Biochemist: How does a nanobody grip a mostly helical surface where greasy side chains lie among acids and bases? It has to cover the hydrocarbon without stranding a charge. Our target is a DUF1311 domain-containing protein from the Vibrio harveyi group.

Target: MDDPKELTSIKEALVMQNLLSKGSSYVCKETAFQRCFGFDSTRKCEQALEPYTKSCQSLMAREIKKQKDKFDSKDALKNAFLFYTGCLMGTYAEENHFERTEVLQCMKSK

Starting nanobody: DVQLVESGGGLVHPGGSLRLSCAASGRDVDKFIMGWFRQAPGKDREFVAAISASGRSTYYADSVQGRFTISRDNDKNSVYLQMNSLKPEDTAVYYCAATIDWLLIEEPDAYGYWGRGTQVTVSS

Modelled complex:
């Protein structure tokens, strides 16, 4: 018989493993992201984000643990991905002096 | 994990000034975006201001733009809200909060860590 707390821990681990396995490639395949930050390929985008992937994954794992109710739904992977994506984009934007309002406006246009 | 403690609230007359502080503790607190929210009686929490992890970028609600200034000191793991030209409408409990979600910094639901709040009362 599965312990409800143990099942929740396994689900959290699976979410984290999925995020780790994707690194930055899911974010970098977004054409709007490449265009708005000036990358000319997915590979160059992944190289630029690589320094931040482990830090953002660690922070996201802590956030998932704290917000178990929020990430126990069928939307758990989506919510974790949005947090992780926000961390990667924000950290890169800050380090490279991109203005948040301009980036968000750029990403809305196609 | 991350713990946030607000201080500096109080009673002040309209037109006055007040400075709120938020002491942050825990691992990697300098990696978080820090925000201030407020909640007046009978109303939802509303965004006031946010500051990036580095402290280089600041964001303000329209209602406080030009009157409030957010800042941070990562050596002291502290965040500040300088509130000038205070109005009765600024009366609320003010909360410090932390997130990593750069996309949704105005949304209370994006913040995973919250302080207990400090009362600010602006009364003639």

Structural biologist: Structures and outcomes here all come from computation, not experiment. Numbering is sequential along each chain, with no antibody scheme. Initially, the binder's CDR3 covers the hydrophobic patch, CDR1 faces target R62, and CDR2 faces target E94.

Biochemist: Take the binder mutant D28→G + L103→F + I105→Y.

Structural biologist: D28 in CDR1 forms a salt bridge with target R62. In CDR3, L103 rests on target G86 and M89, and I105 on target R100. The mutant is predicted to be severely damaging, with no reliable docking. Aromatic rings may crowd the interface, but the substitutions cannot be separated.

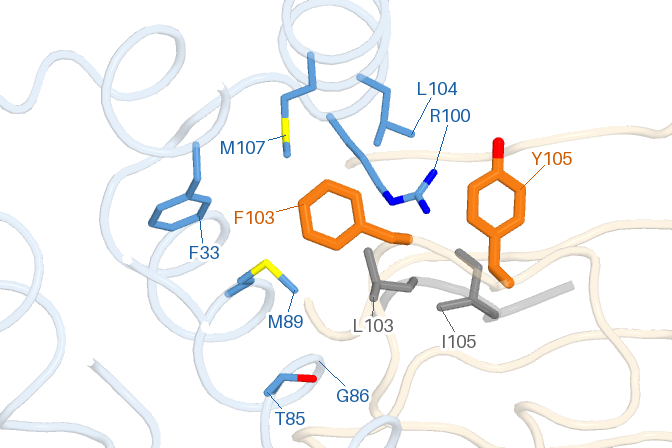
L103→F and I105→Y near target G86, M89 and R100, with old side chains gray, new ones orange and target residues blue. Only one of the repeated predictions is pictured each time, with dashes for its possible hydrogen bonds; only those that persist from model to model count as bonds in the text.

Biochemist: What about S52→T in CDR2?

Structural biologist: Serine lies against target E94 and hydrogen-bonds to it. The change is predicted to be neutral. Threonine keeps both contacts, presumably because it keeps the hydroxyl. The starting design remains the incumbent, our best so far.

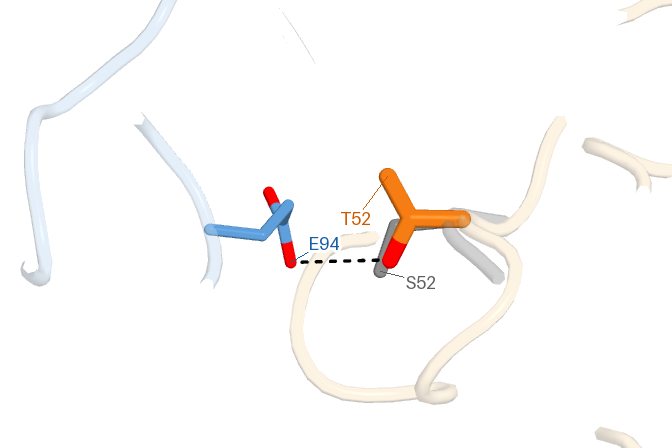
S52→T beside target E94.

Biochemist: And D28→E + F32→R + A53→P?

Structural biologist: In CDR1, D28 pairs with target R62 and F32 leans on target L59; A53 in CDR2 has no lasting contact. This is computed to be favorable and becomes the incumbent. E28 keeps the salt bridge and also reaches target L59. R32 pairs with target E63, despite sitting near the like-charged R62, while P53 stays off the target. Longer reach and charge pairing may help, though no substitution is isolated.

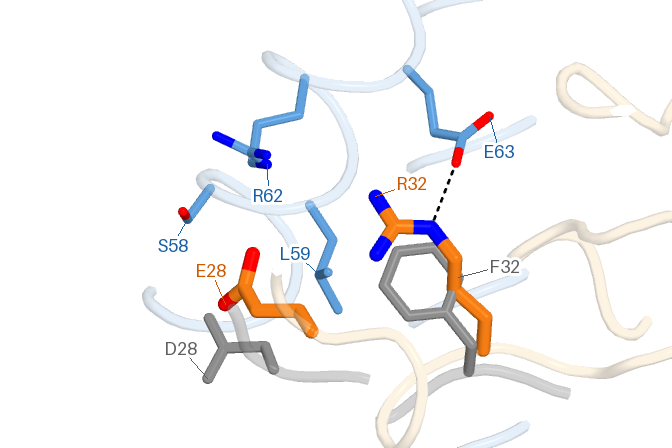
D28→E and F32→R with target S58, L59, R62 and E63.

Biochemist: How does T99→S + L103→W + L104→Q + I105→V fare in CDR3?

Structural biologist: T99 grazes target F83, L103 covers target G86 and M89, L104 brushes target R100, and I105 rests against that arginine. The prediction is strongly deleterious, leaving no trustworthy pose. Tryptophan may be too bulky, or the combined changes may distort the loop.

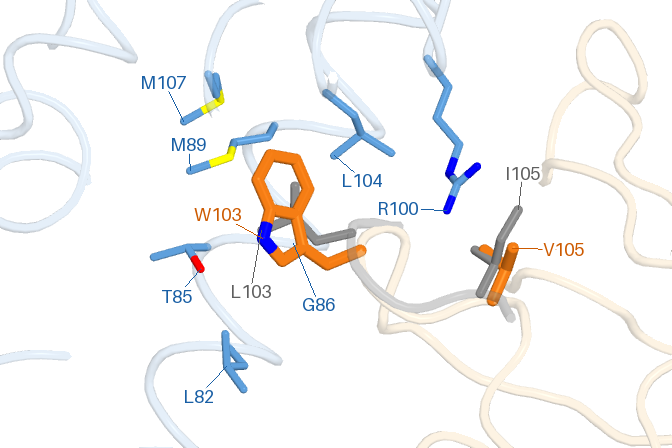
L103→W and I105→V near target G86, M89 and R100.

Biochemist: Consider R27→M + K31→L + Y59→P + L104→I.

Structural biologist: In CDR1, R27 lies against target R62 and K31 against target L59. CDR2's Y59 rests on target R100, which CDR3's L104 only skims. The set is computed to be highly unfavorable, and its placement is uncertain. Proline removes a backbone hydrogen-bond donor and could disturb the fold, but that is conjecture.

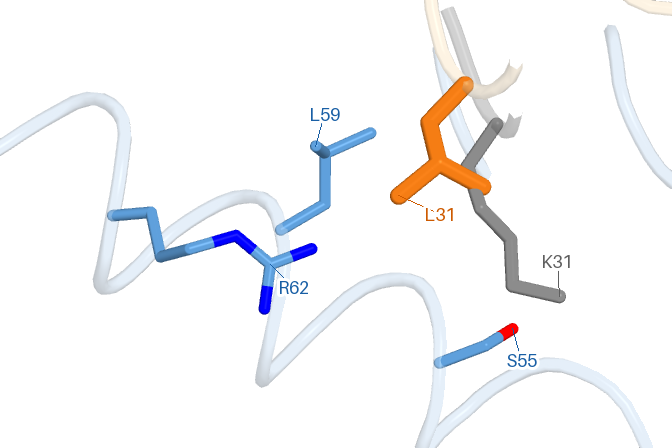
K31→L near target S55, L59 and R62.

Biochemist: What happens with R27→Y + K31→N + I100→V + Y111→F?

Structural biologist: R27 and K31 touch target R62 and L59, and CDR3's Y111 grazes target Q67. I100 nestles among target L59, M60, E63, F83 and C87, bonding backbone to backbone with C87. Heavy damage is predicted. The nanobody docks differently, with F111 on target A13 and L14 and the other three lacking steady contacts. Shortening the central isoleucine may contribute.

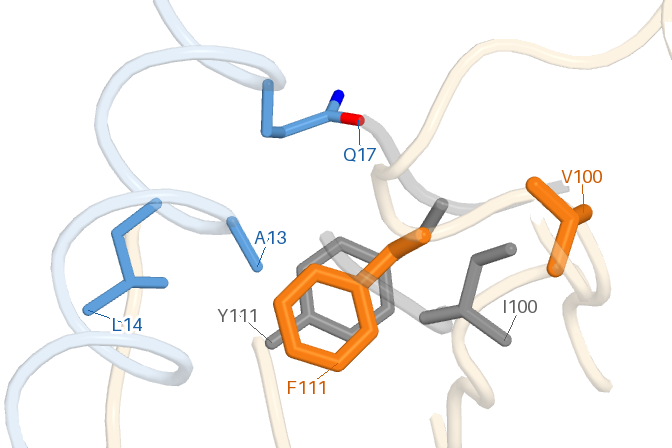
I100→V and Y111→F with target A13, L14 and Q17, the old binder overlaid on the new pose.

Biochemist: And S54→Y + S57→N + D101→N + D109→I?

Structural biologist: Both CDR2 serines hydrogen-bond to target E94. In CDR3, D101 lies on target F83 and D109 skims target Q67. This mutant is predicted to be beneficial and takes over as incumbent. Y54 gives up its bond and brushes target E95, N57 still bonds to E94, and I109 gains a backbone hydrogen bond with target K70. N101 stays on F83, where an amide may be cheaper to bury than a charge, although the credit cannot be assigned.

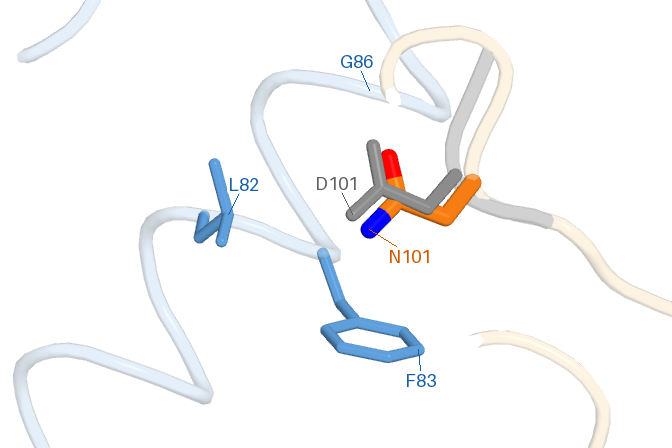
D101→N with target L82, F83 and G86.

Biochemist: What does R32→S do alone?

Structural biologist: In this incumbent, R32 only lightly touches target L59, R62 and E63. The substitution is computed to be very unfavorable. Serine gains a hydrogen bond to R62, while binder L103 loses a contact with target T85. These small shifts hardly explain the loss; arginine may support the loops or complement E63 from a distance.

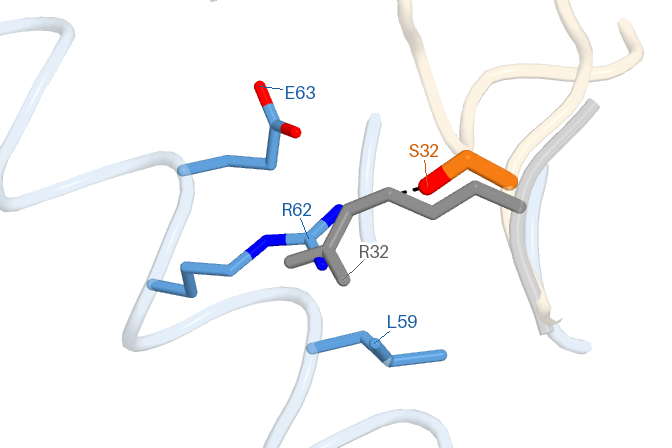
R32→S near target L59, R62 and E63.

Biochemist: And Y59→N in CDR2?

Structural biologist: The tyrosine ring lies against target R100. Its replacement is predicted to be tolerated, and the incumbent stays. N59 hydrogen-bonds to target T101, and binder Y54 engages target E94 and E95 as binder N57 releases E94. The gains and losses seem to balance.

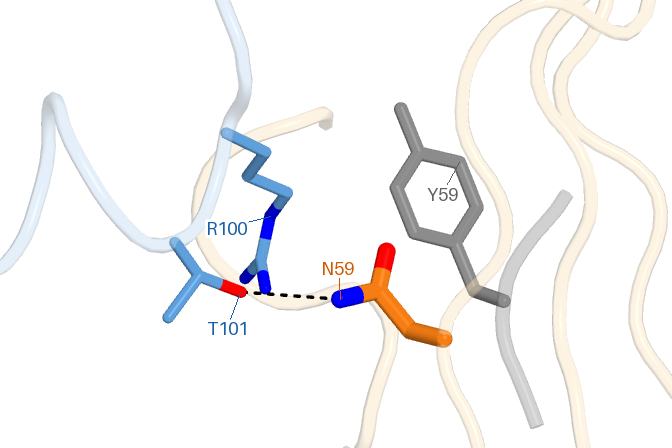
Y59→N with target R100 and T101.

Biochemist: Take N57→I + I105→Y + I109→D.

Structural biologist: N57 bonds to target E94, I105 rests on target R100, and I109 makes a backbone bond with target K70. The combination is predicted to be strongly deleterious. Y105 and D109 keep their predecessors' contacts, whereas I57 merely presses against E94. Hydrocarbon against a carboxylate could be costly, but the contacts do not identify the cause.

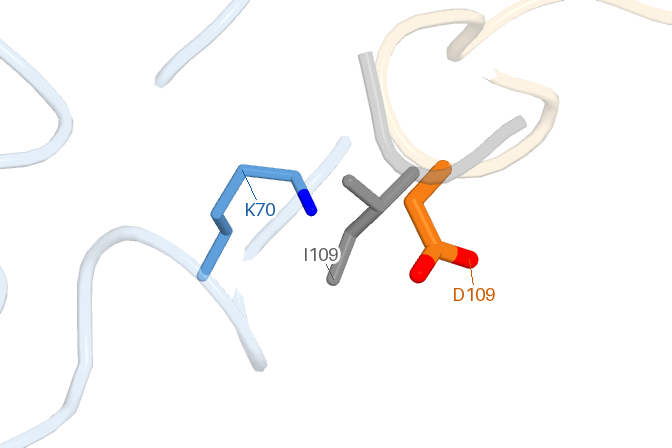
I109→D beside target K70.

Biochemist: How about R32→Y + Y54→R + N101→S?

Structural biologist: R32 skims target L59, R62 and E63, Y54 brushes target E95, and N101 sits on target F83. This is computed to be unfavorable. Yet Y32 touches L59 and hydrogen-bonds to R62, R54 forms a salt bridge with E95, and S101 stays on F83. Binder N57 loses its bond to target E94, but the contacts otherwise look richer and leave the decline unexplained.

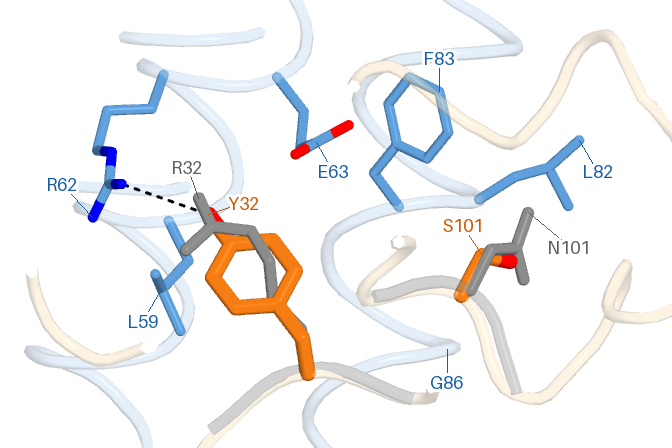
R32→Y and N101→S near target L59, R62, E63 and F83.

Biochemist: And R32→Y + N101→D + I109→E?

Structural biologist: R32 again starts near target E63, N101 on target F83, and I109 bonded to target K70. Severe damage is predicted, with no dependable complex. All three substitutions make the binder more negative, which may suit this partly acidic surface poorly.

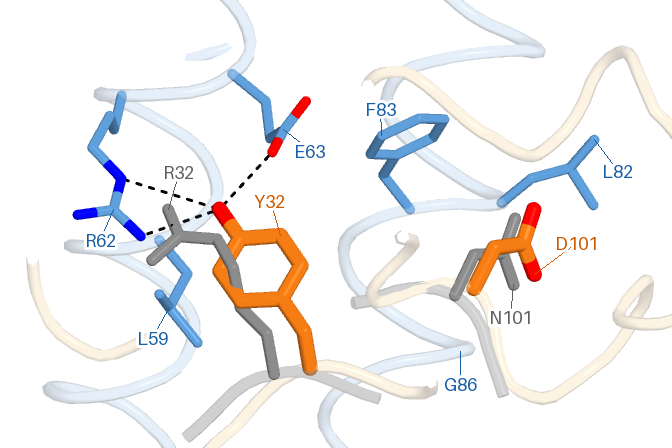
R32→Y and N101→D near target L59, R62, E63 and F83.

Biochemist: What of E28→M in CDR1?

Structural biologist: Glutamate touches target L59 and forms a salt bridge with target R62. The substitution is predicted to be neutral, so E28 stays. Methionine only grazes R62, suggesting that this salt bridge adds little, perhaps because water competes for both charges.

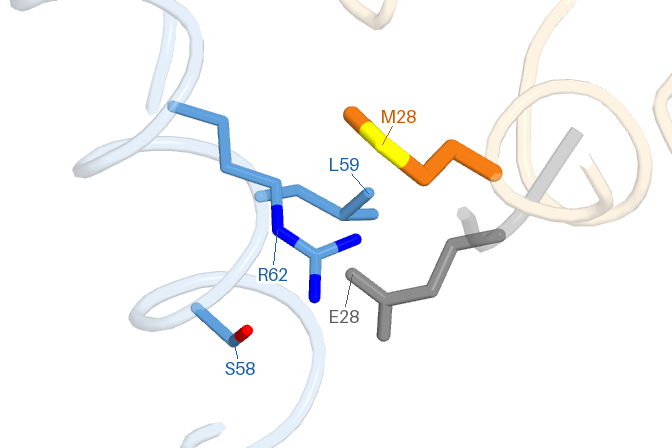
E28→M with target S58, L59 and R62.

Biochemist: Consider I100→V + G112→D + Y113→S in CDR3.

Structural biologist: I100 fills the space among target L59, M60, E63 and C87. G112 skims target E63, K66 and Q67, and Y113 leans on K66. The result is computed to be highly unfavorable, without a credible pose. Two side chains shrink and an acid arrives near E63; any of these could matter.

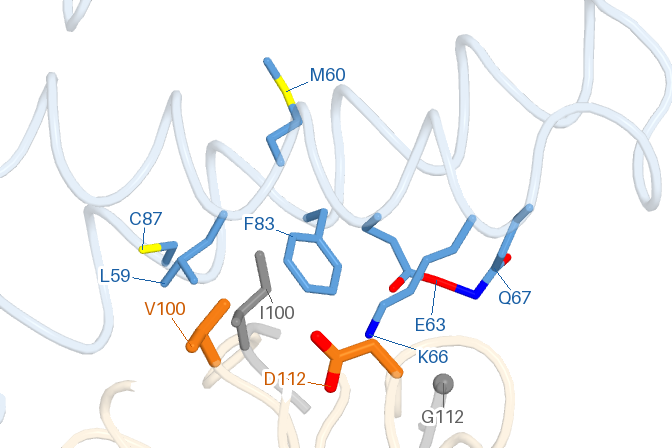
I100→V and G112→D near target L59, M60, E63, K66 and C87.

Biochemist: And Y111→R alone?

Structural biologist: This CDR3 tyrosine has just a glancing contact with target Q67. The change is predicted to be severely deleterious. Arginine only brushes target K70, so the contacts explain little. The ring may brace CDR3, or a positive charge may be unwelcome near that lysine.

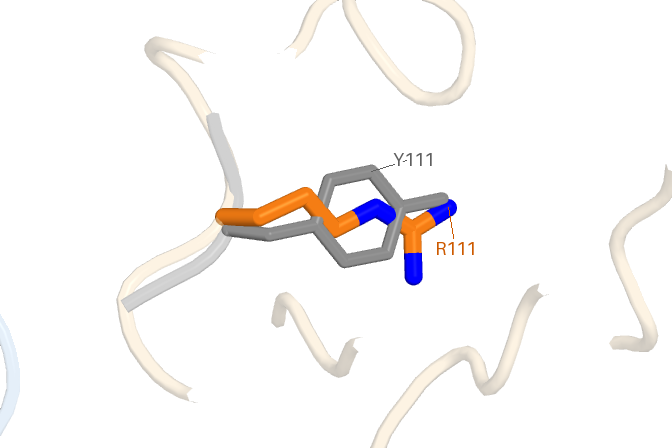
Y111→R, with no target residue close enough to be drawn.

Biochemist: What about S52→N + N101→H + L103→V?

Structural biologist: S52 bonds to target E94, N101 sits on target F83, and L103 spans target T85, G86 and M89. The mutant is predicted to be very damaging, and the pose shifts. N52 turns to target T101, H101 lodges against target F83, G86 and C87, and V103 retains only M89. Binder E28 loses its contacts too. Redistributing bulk within CDR3 may tilt the nanobody.

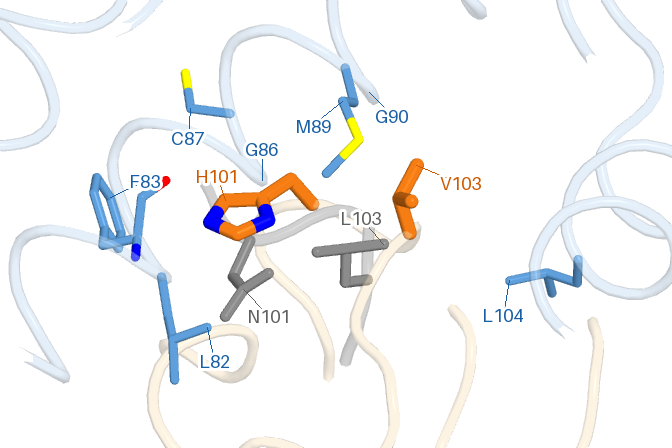
L103→V and N101→H near target F83, G86, C87 and M89.

Biochemist: Take I109→D by itself.

Structural biologist: Isoleucine holds target K70 through a backbone hydrogen bond. Restoring the original aspartate is predicted to be advantageous, giving a new incumbent. D109 keeps that bond and adds a salt bridge with K70, the likely benefit, while binder Y54 gains a hydrogen bond to target E95. In hindsight, the loss with N57→I + I105→Y + I109→D probably comes from the other two substitutions.

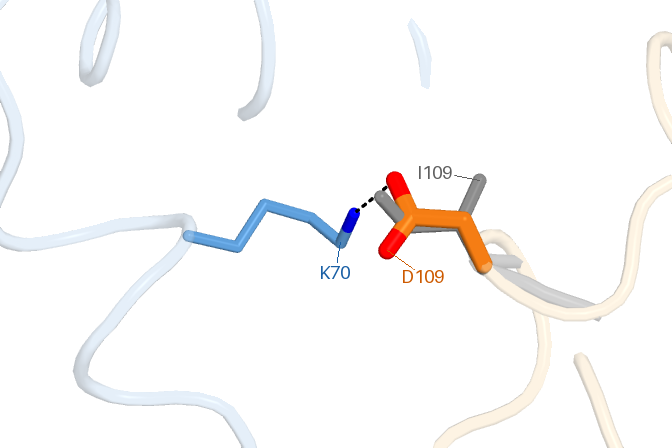
I109→D beside target K70.

Biochemist: And L103→V by itself?

Structural biologist: Leucine covers target T85, G86 and M89, with a backbone bond to target R100. The substitution is computed to be unfavorable. Valine keeps M89 and the bond and touches target L104, but leaves T85 and G86; binder L104 also loses target L82. Leucine's reach apparently suits the flat spot that glycine leaves on the helix.

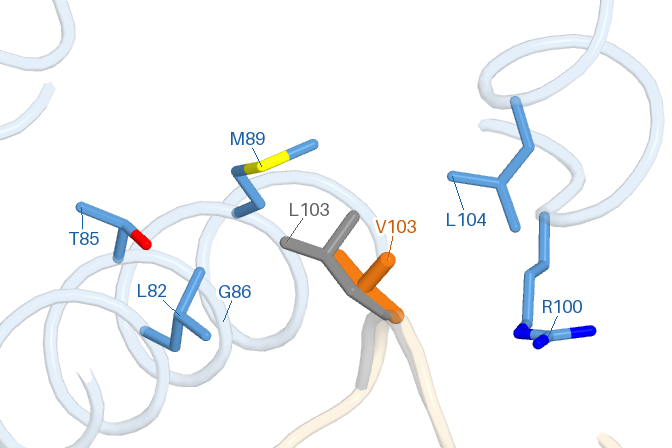
L103→V with target L82, T85, G86, M89, R100 and L104.

Biochemist: Which design is best overall?

Structural biologist: The standing incumbent, computed to be far more favorable than the start, with a confidently predicted interface. It carries D28→E + F32→R + A53→P + S54→Y + S57→N + D101→N, with position 109 back at aspartate.

Final nanobody: DVQLVESGGGLVHPGGSLRLSCAASGREVDKRIMGWFRQAPGKDREFVAAISPYGRNTYYADSVQGRFTISRDNDKNSVYLQMNSLKPEDTAVYYCAATINWLLIEEPDAYGYWGRGTQVTVSS

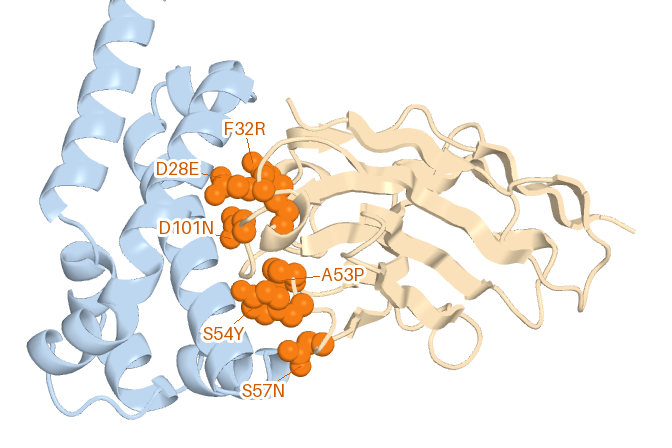
The whole final complex, target pale blue and binder pale orange, with side chains that differ from the start as orange spheres.

Biochemist: So what does this target want from a binder?

Structural biologist: The predictions favor a closely fitted hydrophobic CDR3. I100 sits among target L59, M60 and C87; W102, never varied, covers target M89, G90, A93 and V103; and L103 lies over target G86. Around them, the best design places a neutral amide at 101 against target F83, isoleucine at 105 and an acid at 106 against target R100, and aspartate at 109 against target K70. CDR2 offers hydrogen-bond donors to target E94 and E95, with serine or threonine at 52.

The predictions also favor keeping binder R32 and Y111 despite their sparse contacts, whereas 28 and 59 each tolerate a quite different side chain. They argue against valine at 103, serine at 32 and arginine at 111. Valine at 100 and aromatics at 103 or 105 look risky too, though they appear only alongside other substitutions.